# Fitting an antibody to the helices and loops of a DUF1844 protein

How can one binder satisfy a surface where greasy side chains sit among hydroxyls and amides? Covering a nonpolar group usually pays, while covering a polar one costs hydrogen bonds to water. The target, a bacterial DUF1844 domain-containing protein, presents both kinds across its helices and loops.

Target sequence: MTDQPTTIDFSTFIFSLGSSALIYLGATPNPQTQKMEKNLDAARQNIEILDLLKEKTKGNLTEDEQKLMDNLLHSLRMNYVEAKNKEETKK

Starting antibody Fv: VH: EVQLVQSGAEVKKPGESLKISCKGSGYDFTFYSDGWVRQMPGKGLEWMGIIIPEFGFIRYSPSFQGQVTISADKSITTAYLQWSSLKASDTAMYYCARGFLISAMEYWGQGTLVTVSS VL: DIVMTQTPLSSPVTLGQPASISCRSSQSLLFFDGRNYLSWLQQRPGQPPRLLIYDASIRASGVPDRFSGSGAGTDFTLKISRVEAEDVGVYYCMQNAQFPFTFGGGTKVEIK

Predicted starting complex, target first:
């Protein structure tokens, strides 16, 4: 069996992490199951992974990659705060 | 009902500019990408590029980099494809399609036929 | 760029009989999340493309269960268990594992 290496674009990689985080935040249903799979602990973990990646790649991203990372993290953090506020409101 | 509605057919001459549109309705497209696909007469599908407006992200196919501009107006859920100077070889059907971020293109517009002839 | 190769180019099929379409990618479409980033599209004559299958094997909403997708890595198959008249058209595979996204050349399904 010939095993071809997968070439992973950095933008594709962080979009995959961001996609998972958005699903866990309840921002959209899971496209595969068509069901809401809200899990704020998992969402927080994915956001922390993206934060770690931002720190470890500091100085090594293209301008477009840096803008994407910053915009993605900003959106995820805002959605996390909103989701936490909704949990508190239900009390 | 979810719909992507594209602007109407265009007949143009070489060297003219053109901007076509794709408006989404009936769904929350906040985290959806808008991709553009060319189909030349009698030919297959060609991916031109993608915009994800929420994240300010644009990526072009190398074959179309510098040939077209992809843009969007989030406030009216509309994406655009534009040429500054059309060529006869730009004659084709152009589709917009949308998916969650970089996922599969779930929704498709009806297409915009662009005809460029001298 | 990932090259997507479809076979056959044309698939004439008797109504009610199965059809099978192959798609091969030049690189693995298996992502680190365990998903294969391969879609199948249907384009009926004179119509825009329509999503049939995503993530190699998951049917899109409203797609009849006579359509099924299988495969992993570099080799994928779309099957129509019993071809109906409305299934006439061109079928495309598409990868969204890396930019630029790319399509296969298409397979025309027609009734003989």
């Amino acid at each position: 069996m010939t095993d071809q290496p997968t070439t992973i674009d950095f933008s594709t990689f962080i979009f995959s992490l961001g996609s998972s985080a958005l699903i866990y935040l309840g921002a959209t249903p899971n496209p595969q199951t068509q069901k809401m799979e809200k899990n704020l602990d998992a969402a927080r973990q994915n956001i922390e992974i993206l934060d770690l990646l931002k720190e470890k790649t500091k100085g090594n991203l293209t301008e477009d990659e840096q803008k994407l990372m910053d915009n993605l993290l900003h959106s995820l953090r805002m959605n996390y705060v909103e989701a936490k506020n909704k949990e508190e409101t239900k009390k | 009902e979810v719909q992507l509605v594209q602007s109407g057919a265009e007949v143009k001459k070489p060297g003219e500019s053109l901007k076509i549109s794709c408006k989404g309705s009936g769904y929350d497209f906040t985290f959806y990408s808008d991709g553009w696909v060319r189909q030349m007469p009698g030919k297959g599908l060609e991916w031109m590029g993608i915009i994800i407006p929420e994240f300010g992200f644009i990526r072009y196919s190398p074959s179309f980099q510098g040939q077209v501009t992809i843009s969007a107006d989030k406030s009216i859920t509309t994406a655009y494809l534009q040429w500054s100077s059309l060529k006869a070889s730009d004659t084709a059907m152009y589709y917009c399609a949308r998916g969650f971020l970089i996922s599969a293109m779930e929704y498709w517009g009806q297409g915009t036929l662009v005809t460029v002839s001298s | 760029d990932i090259v997507m190769t479809q076979t056959p180019l044309s698939s004439p099929v008797t109504l009610g009989q199965p059809a099978s379409i192959s798609c091969r990618s030049s690189q693995s479409l298996l992502f680190f999340d365990g998903r294969n980033y391969l879609s199948w599209l249907q384009q009926r004559p004179g119509q825009p493309p329509r999503l049939l299958i995503y993530d190699a094997s998951i049917r899109a909403s409203g797609v009849p269960d006579r359509f099924s997708g299988s495969g992993a890595g570099t080799d994928f198959t779309l099957k129509i268990s019993r071809v109906e008249a409305e299934d006439v058209g061109v079928y495309y595979c598409m990868q969204n594992a890396q930019f630029p996204f790319t399509f296969g050349g298409g397979t025309k399904v027609e009734i003989k």

All structures and changes in binding here come from computation, not measurement. Binder residues are marked HC (heavy chain) or LC (light chain), and unmarked residues belong to the target. Numbering is sequential along each chain. Each candidate is built on, and compared with, the best design so far, called the template.

## The HC loops over the target's helices

Problem 1. In CDR-H3, HC Leu101 rests against Phe15 and Ser19, and in CDR-L1, LC Arg35 meets Gln32. What happens with isoleucine in place of HC Leu101 and leucine in place of LC Arg35?

Solution. Predicted binding is weaker, so the starting design remains the template. No reliable pose emerges to show whether the altered branching or the lost charge matters more.

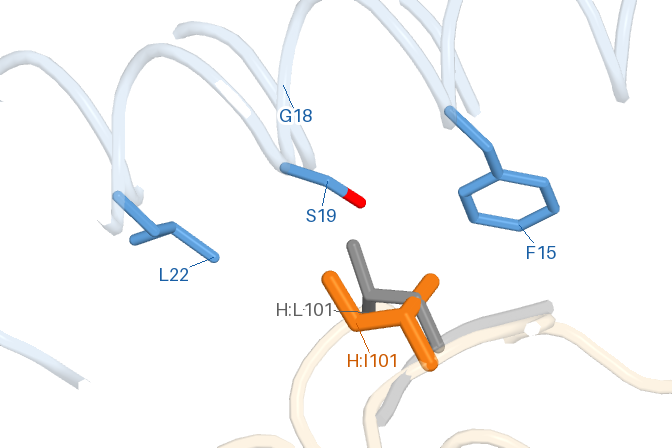
Isoleucine in place of HC Leu101 is shown near Phe15 and Ser19, with the old side chain gray, the new one orange and target residues blue. These views use one predicted model apiece and draw its polar contacts as dashes; some don't hold up in repeat predictions, and the text doesn't count them.

Problem 2. HC Phe31, in CDR-H1, covers Leu22 and Ala27. How does serine in place of HC Phe31 fare alongside phenylalanine in place of HC Leu101?

Solution. The pair weakens predicted binding. The new contacts are uncertain, but serine may be too small and polar to cover that nonpolar patch.

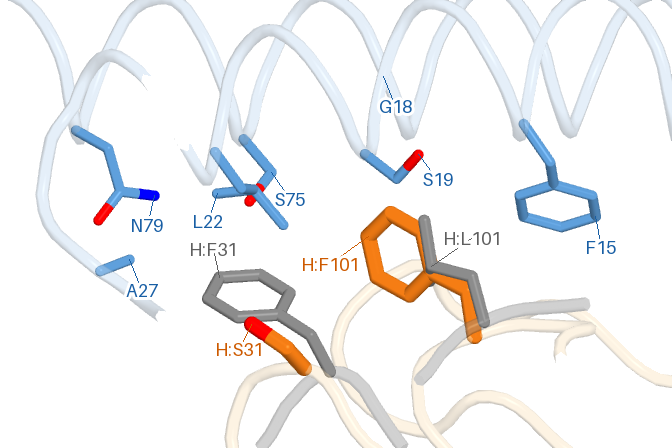
Serine in place of HC Phe31 and phenylalanine in place of HC Leu101 appear with Phe15, Ser19, Leu22 and Ala27.

Problem 3. LC Ala97, in CDR-L3, only grazes Thr12. What follows from valine in place of LC Ala97, with threonine in place of HC Leu101 over Phe15 and Ser19?

Solution. This candidate has weaker predicted binding. Both new side chains branch close to the backbone, but without a trustworthy pose their fit cannot be judged.

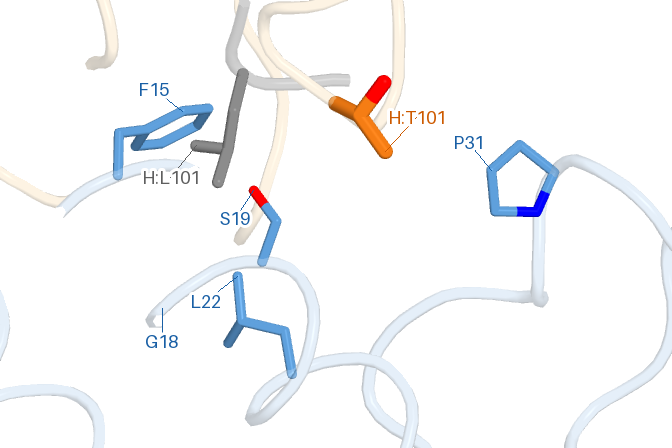
Threonine in place of HC Leu101 is drawn with Phe15, Ser19 and Leu22.

Problem 4. HC Ile52, in CDR-H2, touches Phe15, while HC Phe100, in CDR-H3, spans Ser19, Leu22, Thr28 and Pro31. What does arginine in place of each do?

Solution. Predicted binding weakens. The geometry is unresolved, though burying two charges against uncharged residues is probably costly.

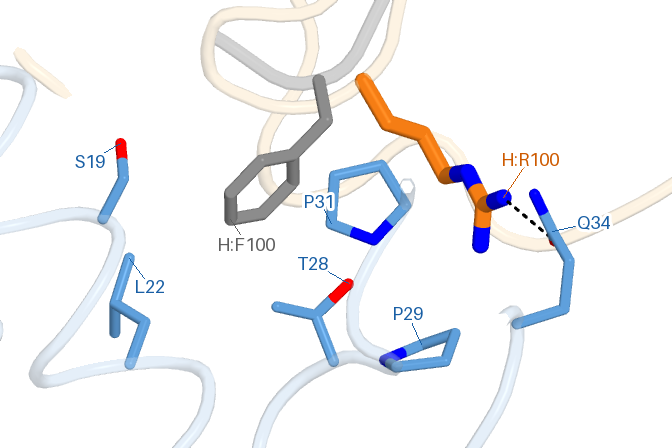
Arginine in place of HC Phe100 appears with Ser19, Leu22, Thr28 and Pro31.

Problem 5. HC Tyr27, in CDR-H1, brushes Thr28 and Pro29. What about asparagine in place of HC Tyr27, with phenylalanine in place of HC Leu101?

Solution. Predicted binding is about the same, and the template stays. No dependable contacts emerge. Still, HC Phe101 seems tolerable here, which casts suspicion on HC Ser31 in candidate 2 without isolating it.

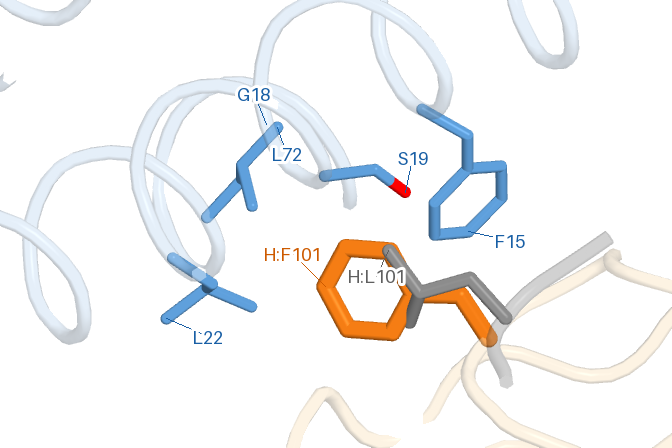
Phenylalanine in place of HC Leu101 is shown with Phe15, Ser19 and Leu72.

## Aromatic side chains on both chains

Problem 6. HC Phe57, in CDR-H2, lies against Ser11, Phe15 and Leu68. What comes of isoleucine in place of HC Phe57, plus tyrosine in place of LC Arg35 beside Gln32?

Solution. The result is weaker predicted binding, with no settled pose. Isoleucine may bridge the two helices less well than a broad ring, although either replacement could contribute.

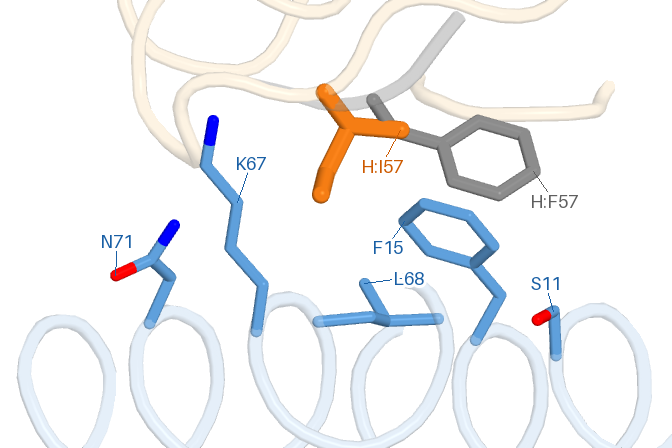
Isoleucine in place of HC Phe57 appears with Ser11, Phe15 and Leu68.

Problem 7. LC Phe32, in CDR-L1, contacts Phe13, Ser16 and Leu17, and LC Phe99, in CDR-L3, skims Asp9 and Thr12. How do methionine in place of LC Phe32 and asparagine in place of LC Phe99 fare?

Solution. Binding is predicted to be weaker. The candidate cannot be placed with confidence, so lost aromatic packing is only a plausible explanation.

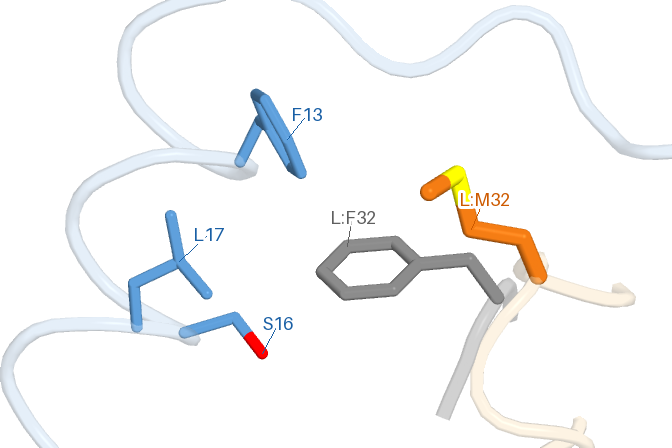
Methionine in place of LC Phe32 is drawn with Phe13, Ser16 and Leu17.

Problem 8. HC Phe31 sits on Leu22 and Ala27, and HC Ile52 on Phe15. What happens with tyrosine in place of HC Phe31 and valine in place of HC Ile52?

Solution. Predicted binding is stronger, and this candidate becomes the template. HC Tyr31 keeps Leu22 and adds a hydrogen bond to Asn79. HC Val52 still touches Phe15, and nearby HC Phe55 gains Leu68. The benefit could come from the hydroxyl, from room freed by the smaller valine, or from both.

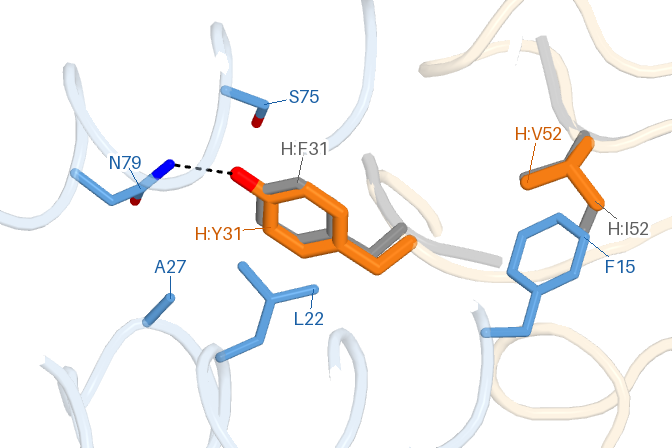
Tyrosine in place of HC Phe31 and valine in place of HC Ile52 appear with Phe15, Leu22 and Asn79.

Problem 9. HC Gly56, in CDR-H2, just reaches Lys67 and Asn71, while HC Phe100 now covers Ser19, Leu22, Ile23, Thr28 and Pro31. What follows from aspartate in place of HC Gly56 and alanine in place of HC Phe100?

Solution. Together they weaken predicted binding. The pose is doubtful, but a lone methyl group is unlikely to fill the space the ring occupies between helix and loop.

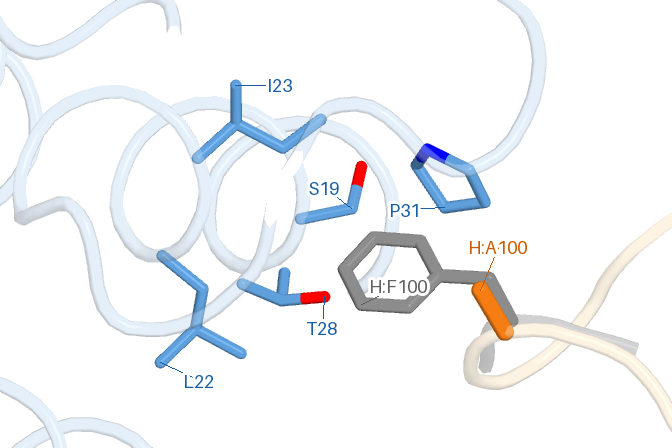
Alanine in place of HC Phe100 is laid onto the template's pose, with Ser19, Leu22, Ile23, Thr28 and Pro31.

Problem 10. HC Tyr32, in CDR-H1, has no lasting target contact, whereas LC Phe32 now meets Ile8, Phe13 and Ser16. What does valine in place of each do?

Solution. Predicted binding comes out weaker, and no firm contacts can be assigned. Valine may be too short to cover Phe13, or the HC replacement may disturb its own loop.

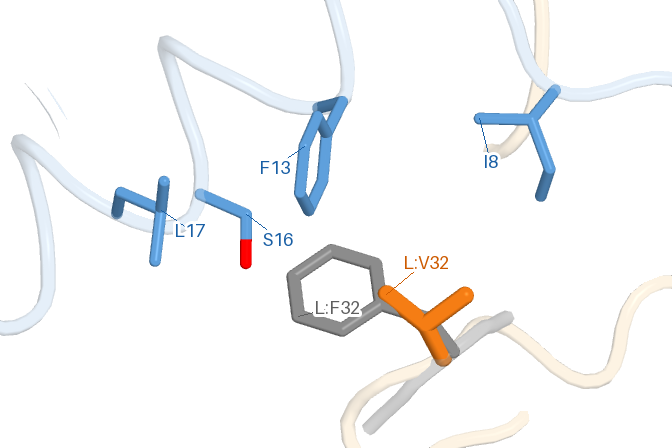
Valine in place of LC Phe32 is shown with Ile8, Phe13 and Ser16.

## The rim and the Gln32 loop

Problem 11. HC Glu54, in CDR-H2, grazes Ser75, and HC Gly99, in CDR-H3, makes no consistent contact. What about isoleucine in place of HC Glu54 and methionine in place of HC Gly99?

Solution. Stronger predicted binding makes this the new template. HC Ile54 merely brushes Asn71 and Ser75, and HC Met99 has no regular target partner. Elsewhere, LC Arg35 regains Gln32, LC Tyr54 gains packing against Pro31 and a hydrogen bond to Gln34, and LC Phe31 loses Ile8. The replacements' own contacts do not explain the gain, so charge removal or altered loop shape may be involved.

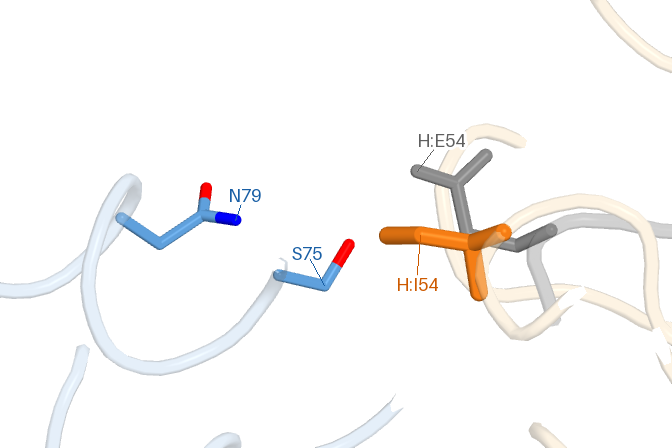
Isoleucine in place of HC Glu54 appears with Ser75 and Asn79.

Problem 12. LC Phe32 rests on Phe13 and Ser16, and LC Arg35 on Gln32. How do isoleucine in place of LC Phe32 and tyrosine in place of LC Arg35 fare?

Solution. Predicted binding is far weaker. LC Tyr35 keeps Gln32, but LC Ile32 hardly reaches Phe13. The binder shifts: HC Phe55 trades packing against Leu68 and Asn71 for Leu22, and HC Phe57 loses Ser11. Losing the LC Phe32 ring is the likelier cause, consistent with candidates 7 and 10.

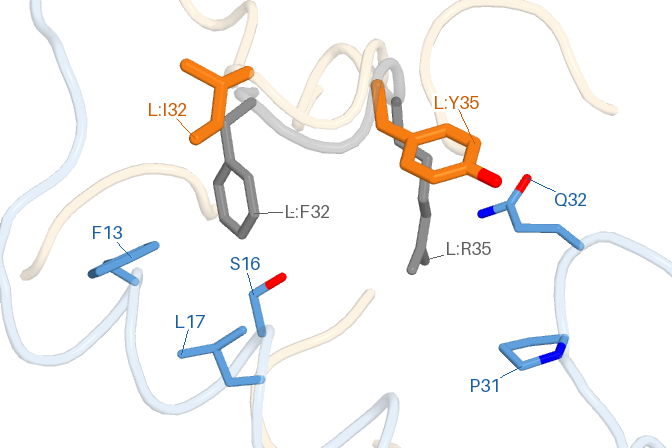
Isoleucine in place of LC Phe32 and tyrosine in place of LC Arg35 are drawn with Phe13, Ser16 and Gln32.

Problem 13. HC Tyr31 covers Leu22 and Ala27 and hydrogen-bonds to Asn79, while LC Ile58, in CDR-L2, touches Gln32. What comes of alanine in place of HC Tyr31 and leucine in place of LC Ile58?

Solution. The candidate shows much weaker predicted binding and no credible pose. As with serine earlier, a small side chain at HC position 31 probably leaves Leu22 poorly covered, though the LC replacement may add to the loss.

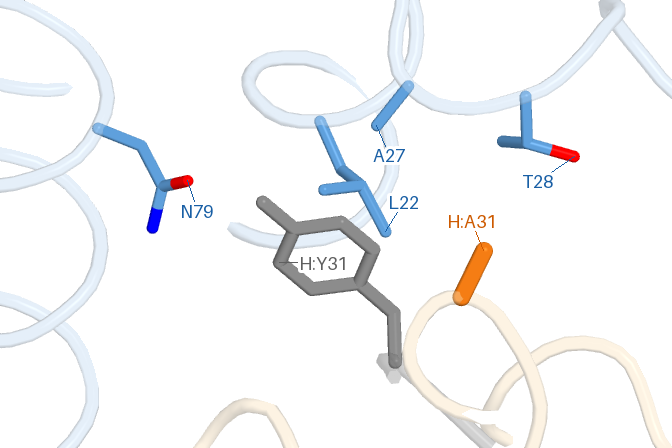
Alanine in place of HC Tyr31 appears with Leu22, Ala27 and Asn79.

Problem 14. HC Phe100 contacts Ser19, Leu22 and Thr28. The framework residue LC Tyr54 lies against Pro31 and hydrogen-bonds to its backbone and to Gln34. What happens with tryptophan in place of HC Phe100 and aspartate in place of LC Tyr54?

Solution. Predicted binding weakens sharply. With the arrangement unresolved, two explanations stay open: tryptophan may crowd its site, and aspartate may be too short to reach tyrosine's partners.

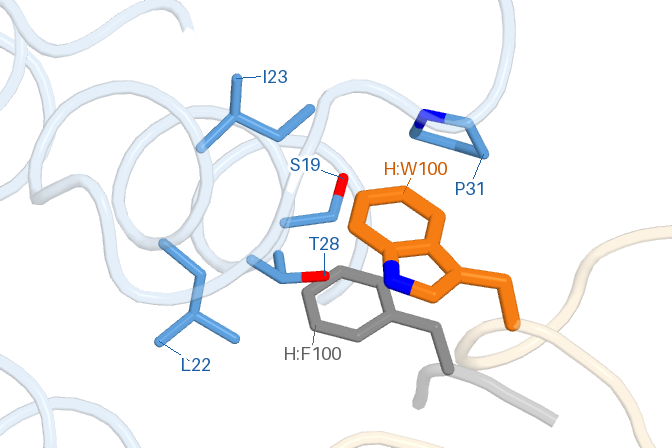
Tryptophan in place of HC Phe100 is shown with Ser19, Leu22 and Thr28.

## The helix face from Thr12 to Leu22

Problem 15. HC Gly56 skims Asn71, HC Leu101 rests on Phe15 and Ser19, and LC Ala97 grazes Thr12. What follows from aspartate in place of HC Gly56, threonine in place of HC Leu101 and valine in place of LC Ala97?

Solution. Predicted binding is stronger, and all three enter the template. HC Thr101 packs against Ser19 and hydrogen-bonds to it, a natural pairing of small polar side chains. HC Asp56 and LC Val97 use their backbones to hydrogen-bond to Asn71 and Thr12, respectively. HC Ile54 gains Leu22, HC Phe55 exchanges packing against Leu68 and Asn71 for Gly18 and Leu22, and HC Phe57 loses Ser11.

Two of these replacements also make up candidate 3, so their value seems to depend on HC Asp56 or on the intervening changes to the template.

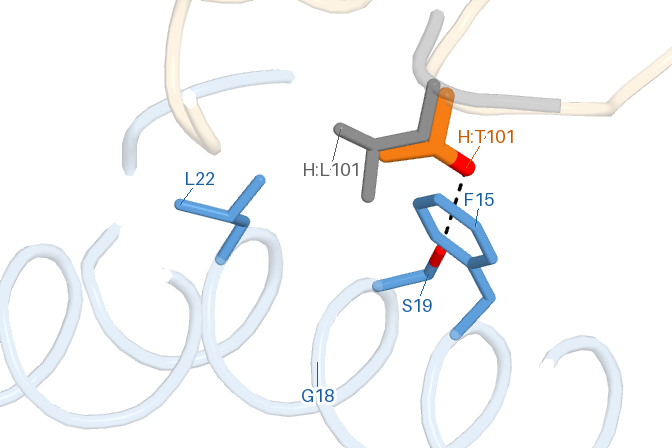
Threonine in place of HC Leu101 appears with Phe15, Gly18, Ser19 and Leu22.

Problem 16. HC Tyr31 still contacts Leu22, Ala27 and Asn79, and LC Arg35 meets Gln32. What about phenylalanine in place of HC Tyr31 and tyrosine in place of LC Arg35?

Solution. The pair strengthens predicted binding and is carried forward. HC Phe31 keeps Leu22 and Ala27 but gives up the Asn79 hydrogen bond, which therefore looks dispensable. LC Tyr35 lies against Gln32, while LC Tyr54 and LC Ile58 regain packing against Pro31 and Gln32, respectively. A snugger fit around this loop may help, although LC Tyr35 also occurs in candidates 6 and 12, where each loses a phenylalanine.

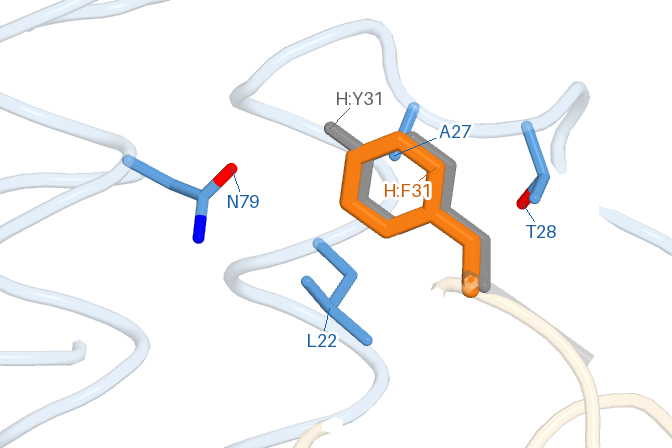
Phenylalanine in place of HC Tyr31 is drawn with Leu22, Ala27 and Asn79.

Problem 17. HC Thr30, in CDR-H1, has no stable contact, while HC Ile102, in CDR-H3, covers Thr12 and Phe15. How do isoleucine in place of HC Thr30 and serine in place of HC Ile102 fare?

Solution. Binding is predicted to be far weaker. Neither new residue holds a target contact. HC Phe100 gains Pro31 and HC Thr101 gains Phe15, but LC Tyr54 and LC Ile58 lose the packing just regained. Removing the nonpolar cover that HC Ile102 provides is the probable cost.

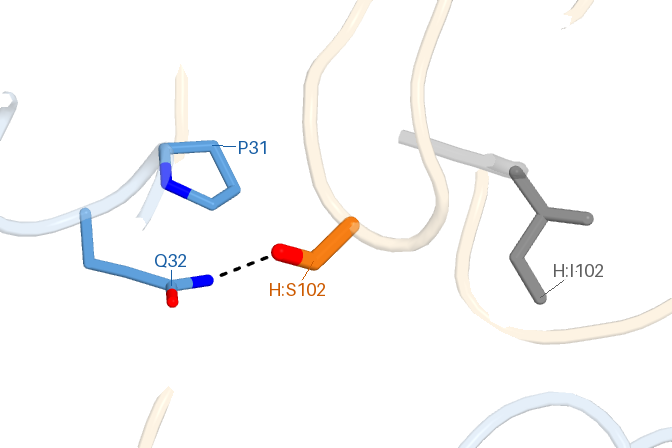
For serine in place of HC Ile102, the old binder is laid onto the new pose, with Pro31 and Gln32 drawn.

Problem 18. HC Phe31 touches Leu22 and Ala27, LC Phe32 touches Ile8 and Phe13, and HC Met105, in CDR-H3, lacks a regular target partner. What comes of tyrosine in place of HC Phe31, phenylalanine in place of HC Met105 and leucine in place of LC Phe32?

Solution. Predicted binding is weaker, so the template stands. HC Tyr31 hydrogen-bonds to Asn79 and meets Ala27 and Thr28, but leaves Leu22. LC Leu32 keeps both partners, and HC Phe105 finds none. HC Phe100 gains Pro31, while LC Phe99 loses Phe15. Poorer nonpolar packing may outweigh the hydrogen bond, but no replacement can be singled out.

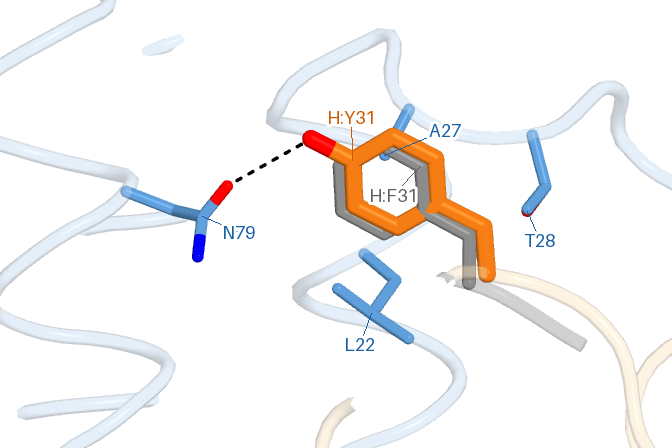
Tyrosine in place of HC Phe31 appears with Leu22, Ala27, Thr28 and Asn79.

## The whole interface

Candidate 16 is the best overall, with far stronger predicted binding than the start and an interface modelled with moderate confidence. It carries HC Val52, HC Ile54, HC Asp56, HC Met99, HC Thr101, LC Tyr35 and LC Val97, with HC Phe31 restored.

Final sequence: VH: EVQLVQSGAEVKKPGESLKISCKGSGYDFTFYSDGWVRQMPGKGLEWMGIIVPIFDFIRYSPSFQGQVTISADKSITTAYLQWSSLKASDTAMYYCARMFTISAMEYWGQGTLVTVSS VL: DIVMTQTPLSSPVTLGQPASISCRSSQSLLFFDGYNYLSWLQQRPGQPPRLLIYDASIRASGVPDRFSGSGAGTDFTLKISRVEAEDVGVYYCMQNVQFPFTFGGGTKVEIK

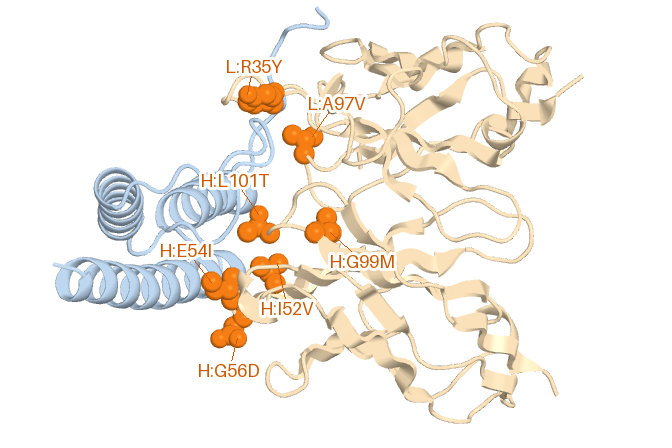
The final complex shows the target in pale blue, the binder in pale orange and side chains that differ from the start as orange spheres.

On the helices, the predictions favor broad nonpolar cover. The rings of HC Phe31, HC Phe55 and HC Phe100 join HC Ile54 around Leu22. HC Val52, HC Phe55, HC Phe57, HC Ile102 and LC Phe99 surround Phe15, and LC Phe32 covers Ile8 and Phe13. In this setting, the small hydroxyl side chain of HC Thr101 suits Ser19.

On the loops, they favor packing mixed with hydrogen bonds. LC Tyr35 and LC Ile58 lie against Gln32, LC Tyr37 and LC Asp55 hydrogen-bond to it, and LC Tyr54 holds Pro31 and Gln34. LC Ser28, LC Leu30 and LC Gln98 add hydrogen bonds along the stretch from Gln4 to Thr7.

The predictions argue against small residues at HC positions 31, 100 and 102, arginine over the nonpolar patch, and aliphatic substitutes for LC Phe32. Because every candidate combines replacements, these preferences are inferences, and a replacement disfavored on one template can be worth trying on another.